# Substitutions in a nanobody against HmoA

The target was the heme-degrading monooxygenase HmoA from Betaproteobacteria.

Target sequence: MRQATRENTPENAANNAKKQTRDTVRYDAQTFAHLQTGYAMYTSTFIFATRQLDERFYRLDETIATAAKAIPGYLGEESWENASTGLTSNVYYWASLEALQALMQHPAHLEAKAAQANWLDGYQVIISEVLRTYGDAGFLHPAATHQVQGGPTAQAAPPAP

Starting nanobody, numbered sequentially: EVQLVESGGGLVKPGGSLRLSCAASGFTISNALVAWFRQAPGKEREFVSAINVGGRTYYVDSVKGRFTISRDNAKNSLYLQMNSLRAEDTAVYYCAAYASFGRGRRNRTYWGQGTLVTVSS

Computed backbone of the complex, before any changes:
């Protein structure tokens, strides 16, 4: 089922609302609205196989990281490399889908996406809603400071006005 | 270079209050996830409180309602107001920052040197 809410202007965003990725087994917005009022968190994960990186790639990457930090709703980021496979994973943590979408449509991100074949042998993007997080807080991590249901690292919710 | 310098520790009686400070240099504190940890003698370091980039605050259950984390962006500093102190709050308190800086955006946790808080009669 589809709400009247839609993304404007970018043709890709409008077309994605009509594609098979929006099948009948989609998340119920009312169910996730309950979880979202308990400190919702989303991730955008970009996994890529590098072939050859240059100064243009690094400038765009730095611009994207700087832009992400300026978006209201940015919660943190991490980057991992696996030397054995040559894969890199960049993960961004967001308080809302709107914040996530703002980075995805940022000019530097769009430029990097359009030119990715100059640098990459492949990539995968994963957009996720975090249902809950677990941990012992043995180290500092963006996910450890966010609890959908209020865990050991979450502040007790104030009374609703 | 990133540095975190804690201050404000000391000896206090049960029920008393103390305010810890952490001066940050080498980065803008509002752009990082920042936190307080503590380590009591003979125990593992444990999480106390954090404030994320968006300004949300988090507390371990044992300090909720007694401790308040805050930051002052103009002074580039993190604070922990500790009220109703108990003997079990005795520990070295550490300031920590999690950020991805530099080329390649490698994940790093930066730690201060720690400041001792002793709660004793």
């Amino acid at each position: 089922m589809r709400q009247a809410t839609r993304e404007n202007t970018p043709e890709n965003a409008a077309n994605n609302a009509k594609k098979q990725t929006r099948d009948t087994v989609r998340y119920d917005a009312q169910t996730f609205a309950h979880l979202q009022t308990g400190y919702a968190m989303y991730t955008s994960t970009f996994i890529f196989a590098t072939r050859q990186l240059d100064e243009r790639f690094y400038r765009l990457d730095e611009t994207i990281a700087t832009a992400a930090k300026a978006i209201p709703g940015y919660l943190g980021e991490e980057s991992w490399e696996n030397a054995s496979t040559g894969l890199t994973s960049n993960v961004y943590y967001w308080a809302s889908l709107e914040a996530l979408q703002a980075l995805m449509q940022h000019p530097a991100h769009l430029e990097a996406k359009a030119a990715q074949a100059n640098w990459l042998d492949g990539y995968q993007v994963i957009i996720s809603e975090v249902l809950r997080t677990y941990g012992d807080a043995g180290f500092l991590h963006p996910a450890a400071t966010h609890q959908v249901q209020g865990g050991p690292t979450a502040q007790a919710a104030p009374p609703a006005p | 270079e990133v540095q975190l310098v804690e201050s404000g520790g000391g000896l206090v009686k049960p029920g008393g209050s103390l305010r810890l400070s952490c001066a940050a240099s080498g980065f803008t504190i509002s752009n990082a996830l920042v936190a307080w940890f503590r380590q009591a003698p003979g125990k593992e370091r444990e999480f106390v409180s954090a404030i994320n980039v968006g300004g949300r605050t988090y507390y371990v259950d044992s300090v909720k309602g007694r401790f308040t984390i805050s930051r002052d962006n103009a002074k580039n500093s993190l604070y922990l107001q500790m009220n109703s102190l108990r003997a079990e709050d005795t520990a070295v308190y550490y300031c920590a920052a999690y950020a991805s800086f530099g080329r390649g955006r490698r994940n790093r946790t930066y730690w201060g040197q720690g400041t001792l808080v002793t709660v004793s009669s």

None of these nanobodies was made or assayed; their structures and binding effects are computed predictions.

## Step 1: L33N and R105N

In the starting template, L33 in CDR1 lay against target L140 and T145, while R105 in CDR3 formed salt bridges with target D61 and E77. Changing both to asparagine decreased predicted affinity, and the template was kept. No reliable pose emerged, perhaps because a hydrophobic contact and a positive charge disappeared together.

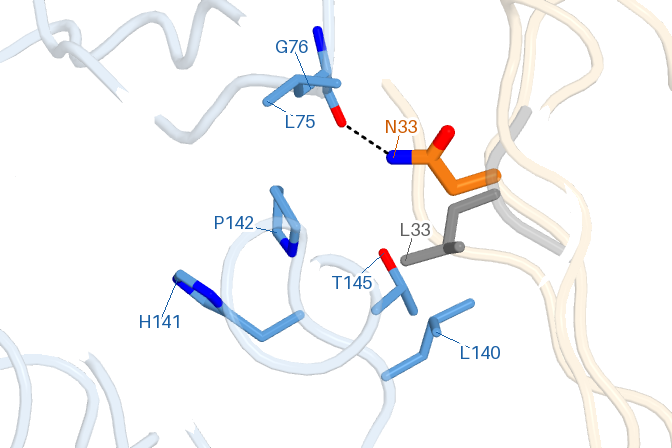
L33N is shown with the old side chain gray, the new one orange, and target residues, including L140 and T145, blue. Dashes in these pictures mark polar contacts in a single prediction; only those that persist from model to model count as bonds in the text.

## Step 2: Y58F and Y98R

Nanobody Y58 in CDR2 touched target T145 and H146, and Y98 in CDR3 touched target L140, H141 and P142. The double substitution ranked better and became the template.

In a shifted pose, F58 met target L75 and T145. R98 formed a salt bridge with target E78 and hydrogen-bonded to the L140 backbone. Arginine plausibly suited a site where an acid bordered nonpolar residues, although either substitution could explain the gain.

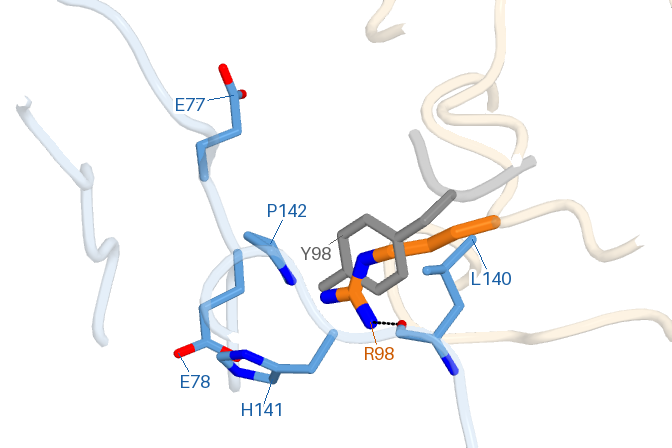
Y98R is shown beside target E78, L140 and P142.

## Step 3: F58K and R98V

Lysine replaced F58, beside target L75 and T145, and valine replaced R98, the partner of target E78. Predicted affinity decreased sharply, so neither was retained. The variant could not be placed with confidence. Lysine may have brought charge into a nonpolar contact, and valine could not form a salt bridge.

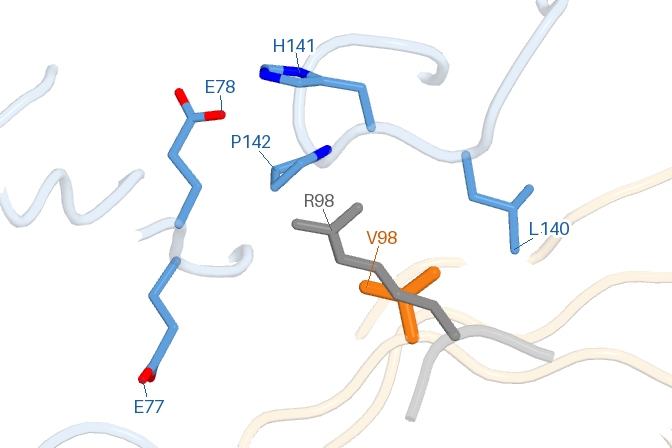
R98V is shown with target E78, L140 and P142.

## Step 4: G54Y and T109N

G54 in CDR2 only grazed target K69, whereas T109 in CDR3 contacted target F139 and L140 and hydrogen-bonded to the latter's backbone. This variant ranked far worse and was discarded. Without a dependable pose, crowding by tyrosine and disruption of the threonine's hydrogen bond remained only possibilities.

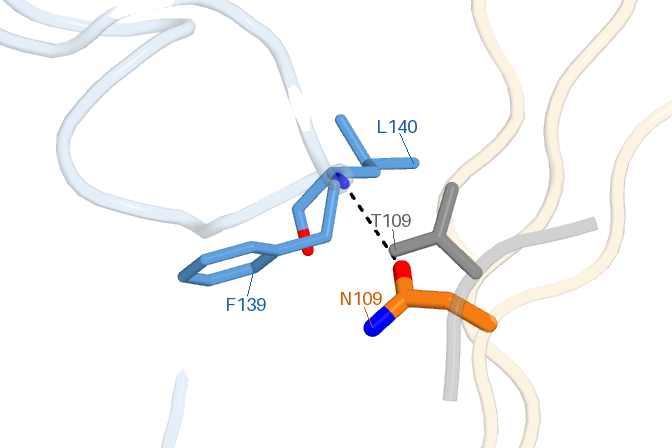
T109N is shown against target F139 and L140.

## Step 5: N52A and N107P

N52 in CDR2 brushed target Y74 and L75, while N107 in CDR3 touched target W80 and hydrogen-bonded to the S79 backbone. The pair was expected to help and was carried forward.

A52 remained peripheral and P107 scarcely reached target E77, but the pose moved, bringing framework F47 against target A144 and V53 against target Y74. Proline may have stiffened the loop; the substituted residues' own contacts did not explain the gain.

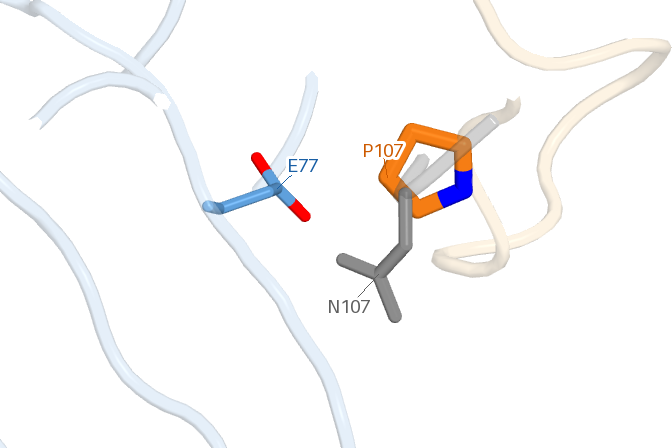
N107P is shown near target E77, with the old binder superimposed on the new pose.

## Step 6: L33Y and R105N

L33 now rested on target L140 and P142, and R105 paired with target D61 and E77 while hydrogen-bonding to Y92. The variant was predicted to bind far worse, leaving the template unchanged. Its pose was uncertain. Tyrosine may have been too bulky, but its effect could not be separated from the loss of arginine.

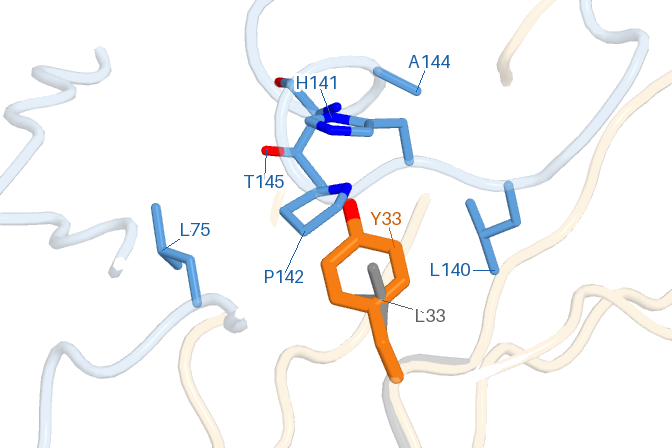
L33Y is shown near target L140 and P142, with the variant superimposed on the earlier pose.

## Step 7: R56N and A99V

R56 in CDR2 touched target A95, and A99 in CDR3 had no consistent partner. Predicted affinity increased, and both substitutions entered the template.

As the pose adjusted, N56 hydrogen-bonded to the backbone of target G73, while V99 made no lasting contact. The short amide may have fitted this target loop better than arginine, though valine could have contributed indirectly.

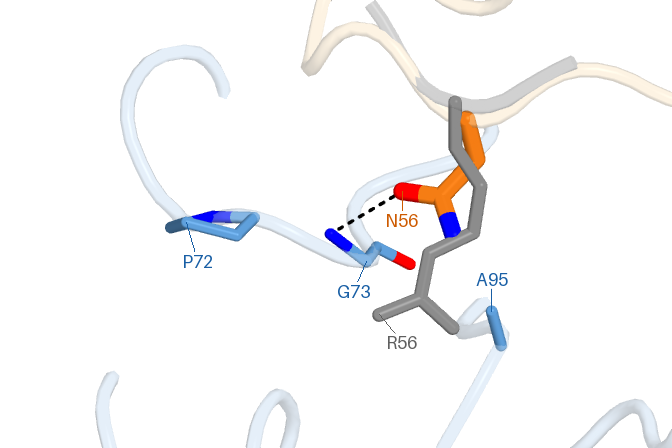
R56N is shown with target P72, G73 and A95.

## Step 8: R98Y and R106S

R98 paired with target E78 and hydrogen-bonded to the E77 and L140 backbones; R106 in CDR3 lacked a stable contact. The substitutions were expected to hurt and were dropped.

S106 reached target W80. Y98 kept the bond to target E77 but lost the other two polar interactions, and R105 lost its salt bridges in the altered pose. Poorer charge pairing was a likely cause.

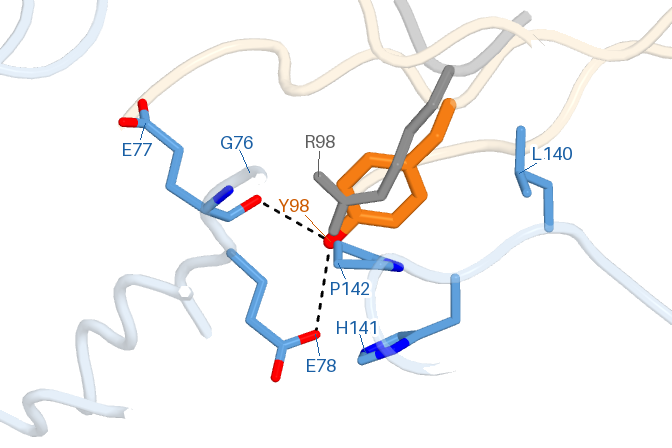
R98Y is shown among target E77, E78, L140 and P142.

## Step 9: R103I and R105K

R103 in CDR3 leaned on target Y58. R105 bridged target D61 and E77 and hydrogen-bonded to S79 and Y92. The result ranked worse, so the template stood.

The pose changed and I103 touched target E62, but K105 held no steady contact despite its positive charge. This suggested that the site favored arginine's branched hydrogen-bonding group, although R103I may also have mattered.

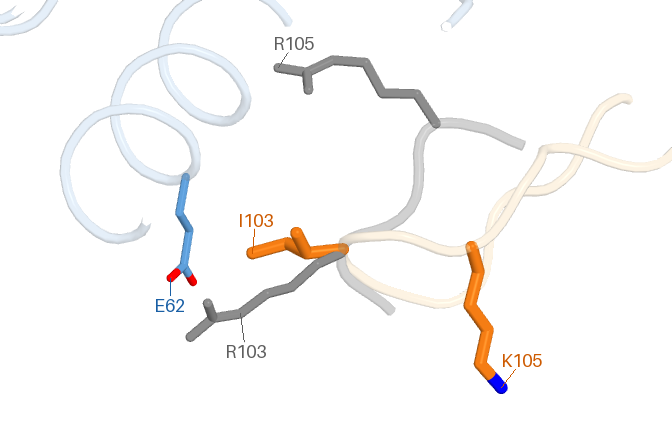
R105K and R103I are shown with target E62, the old binder superimposed on the new pose.

## Step 10: L33I and Y59V

L33 contacted target L140 and P142, and the backbone of Y59 in CDR2 hydrogen-bonded to target Y39. A large decrease in predicted affinity ruled out the pair.

Both new residues preserved those contacts, leaving no obvious local explanation. However, the nanobody shifted, breaking the salt bridges from R98 to target E78 and from R105 to target D61. The beta-branched side chains may have altered how it sat.

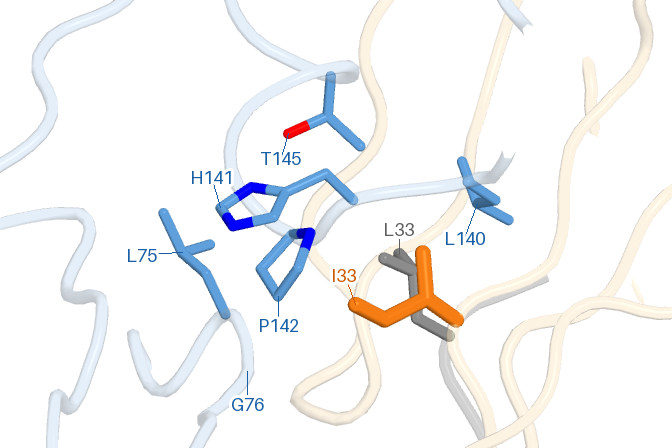
L33I is shown beside target L140 and P142.

## Step 11: T57L and T109Y

T57 in CDR2 lightly touched target Y39, while T109 lay against target F139 and L140. Predicted binding was far worse, and the template was retained.

L57 stayed marginal. Y109 kept the packing but lost threonine's hydrogen bond to the target L140 backbone. R98 also lost its bonds to that backbone and to target E78, suggesting that the larger residues displaced the interface.

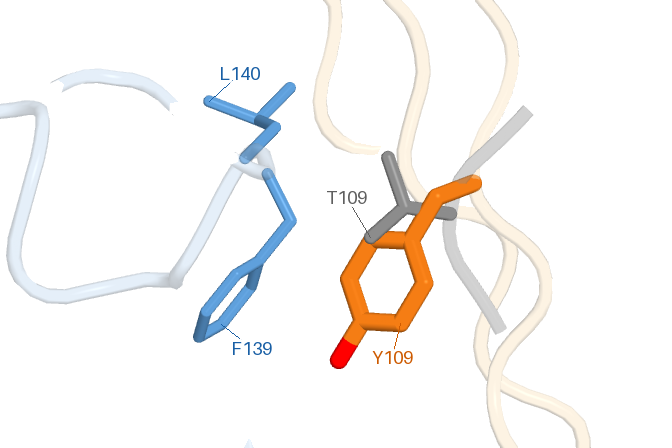
T109Y is shown with target F139 and L140.

## Step 12: L33N and F58Y

L33 sat against target L140 and P142, and F58 against target Y39, L75 and T145. The more polar pair ranked far worse and was set aside. No trustworthy pose was found. Because the starting design had accommodated tyrosine at position 58, L33N was the likelier cause, though it was never tried alone.

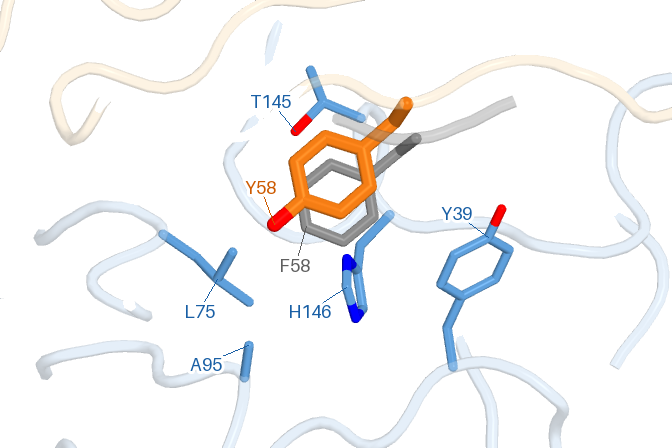
F58Y is shown among target Y39, L75 and T145.

## Step 13: V53P and N56L

In CDR2, V53 touched target K69 and Y74, and N56 hydrogen-bonded to the target G73 backbone. This variant was predicted to bind better and became the template.

P53 retained the contact with target Y74, and L56 met target P72 and P152. In the new pose, F58 also reached target P152, and T57 formed a backbone hydrogen bond with target T153. Engaging this segment probably outweighed the hydrogen bonds lost.

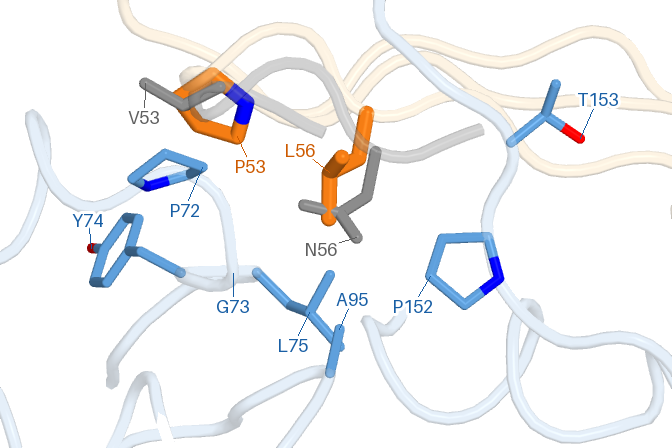
N56L and V53P are shown with target P72, Y74, P152 and T153.

## Step 14: L33R and R103G

L33 still contacted target L140 and P142, and R103 touched target Y58. Replacing them was expected to hurt greatly, and neither substitution was adopted. The pose was unresolved. Arginine may have buried a charge against nonpolar residues, while glycine may have loosened CDR3.

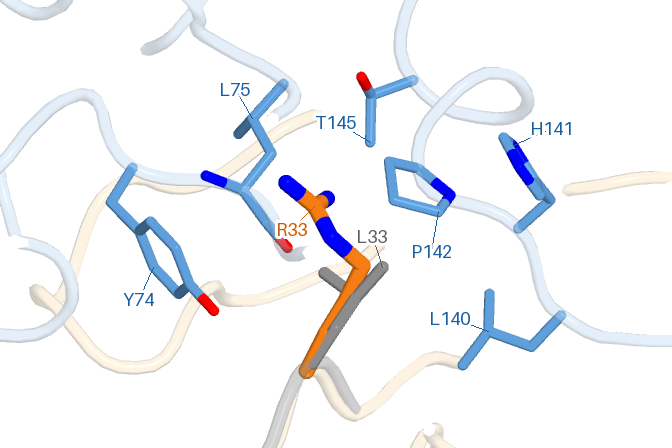
L33R is shown near target L140 and P142, with the variant superimposed on the earlier pose.

## Step 15: R98V and R105N

R98 formed a salt bridge with target E78, as R105 did with target D61 and E77. Predicted affinity decreased steeply, and the template remained. V98 touched only target L140, and N105 had no persistent partner. Losing both links to the acidic patch was the probable reason.

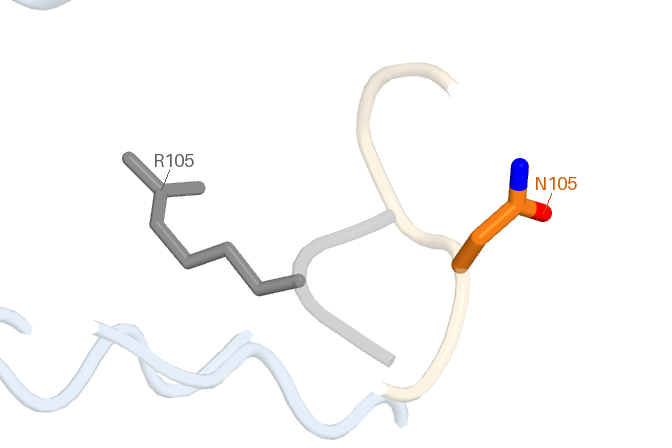
R105N is shown with the old binder superimposed on the new pose and no target residue near enough to draw.

## The resulting design

The best design came from step 13. It carried N52A, V53P, R56L, Y58F, Y98R, A99V and N107P, had a confidently predicted interface, and ranked far better than the start.

Final sequence: EVQLVESGGGLVKPGGSLRLSCAASGFTISNALVAWFRQAPGKEREFVSAIAPGGLTFYVDSVKGRFTISRDNAKNSLYLQMNSLRAEDTAVYYCAARVSFGRGRRPRTYWGQGTLVTVSS

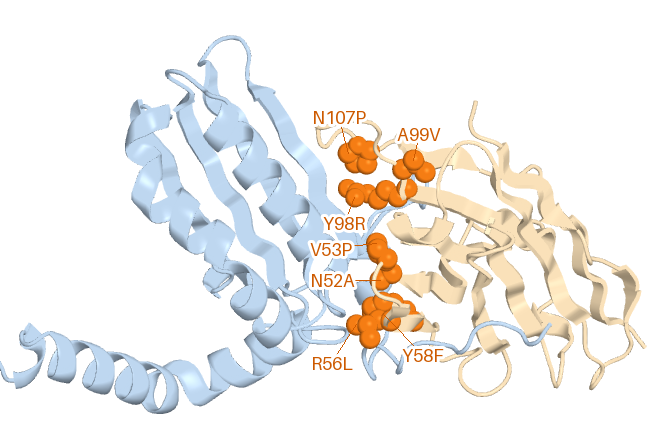
The final complex is shown with the target pale blue, the binder pale orange and the substituted side chains as orange spheres.

## What the predictions favored

The predictions favored arginines at nanobody positions 98 and 105, facing target D61, E77 and E78. Around target L140, they favored leucine at 33 and a small, hydrogen-bonding threonine at 109, supported by framework F37 and W111. In CDR2, they preferred nonpolar P53, L56 and F58 against target P72, Y74, L75 and P152.

The changes to avoid were replacing either arginine, even with lysine at 105; altering the shape or polarity of L33; enlarging T109; and making position 58 more polar. Because substitutions always came in pairs, each of these preferences remained an inference.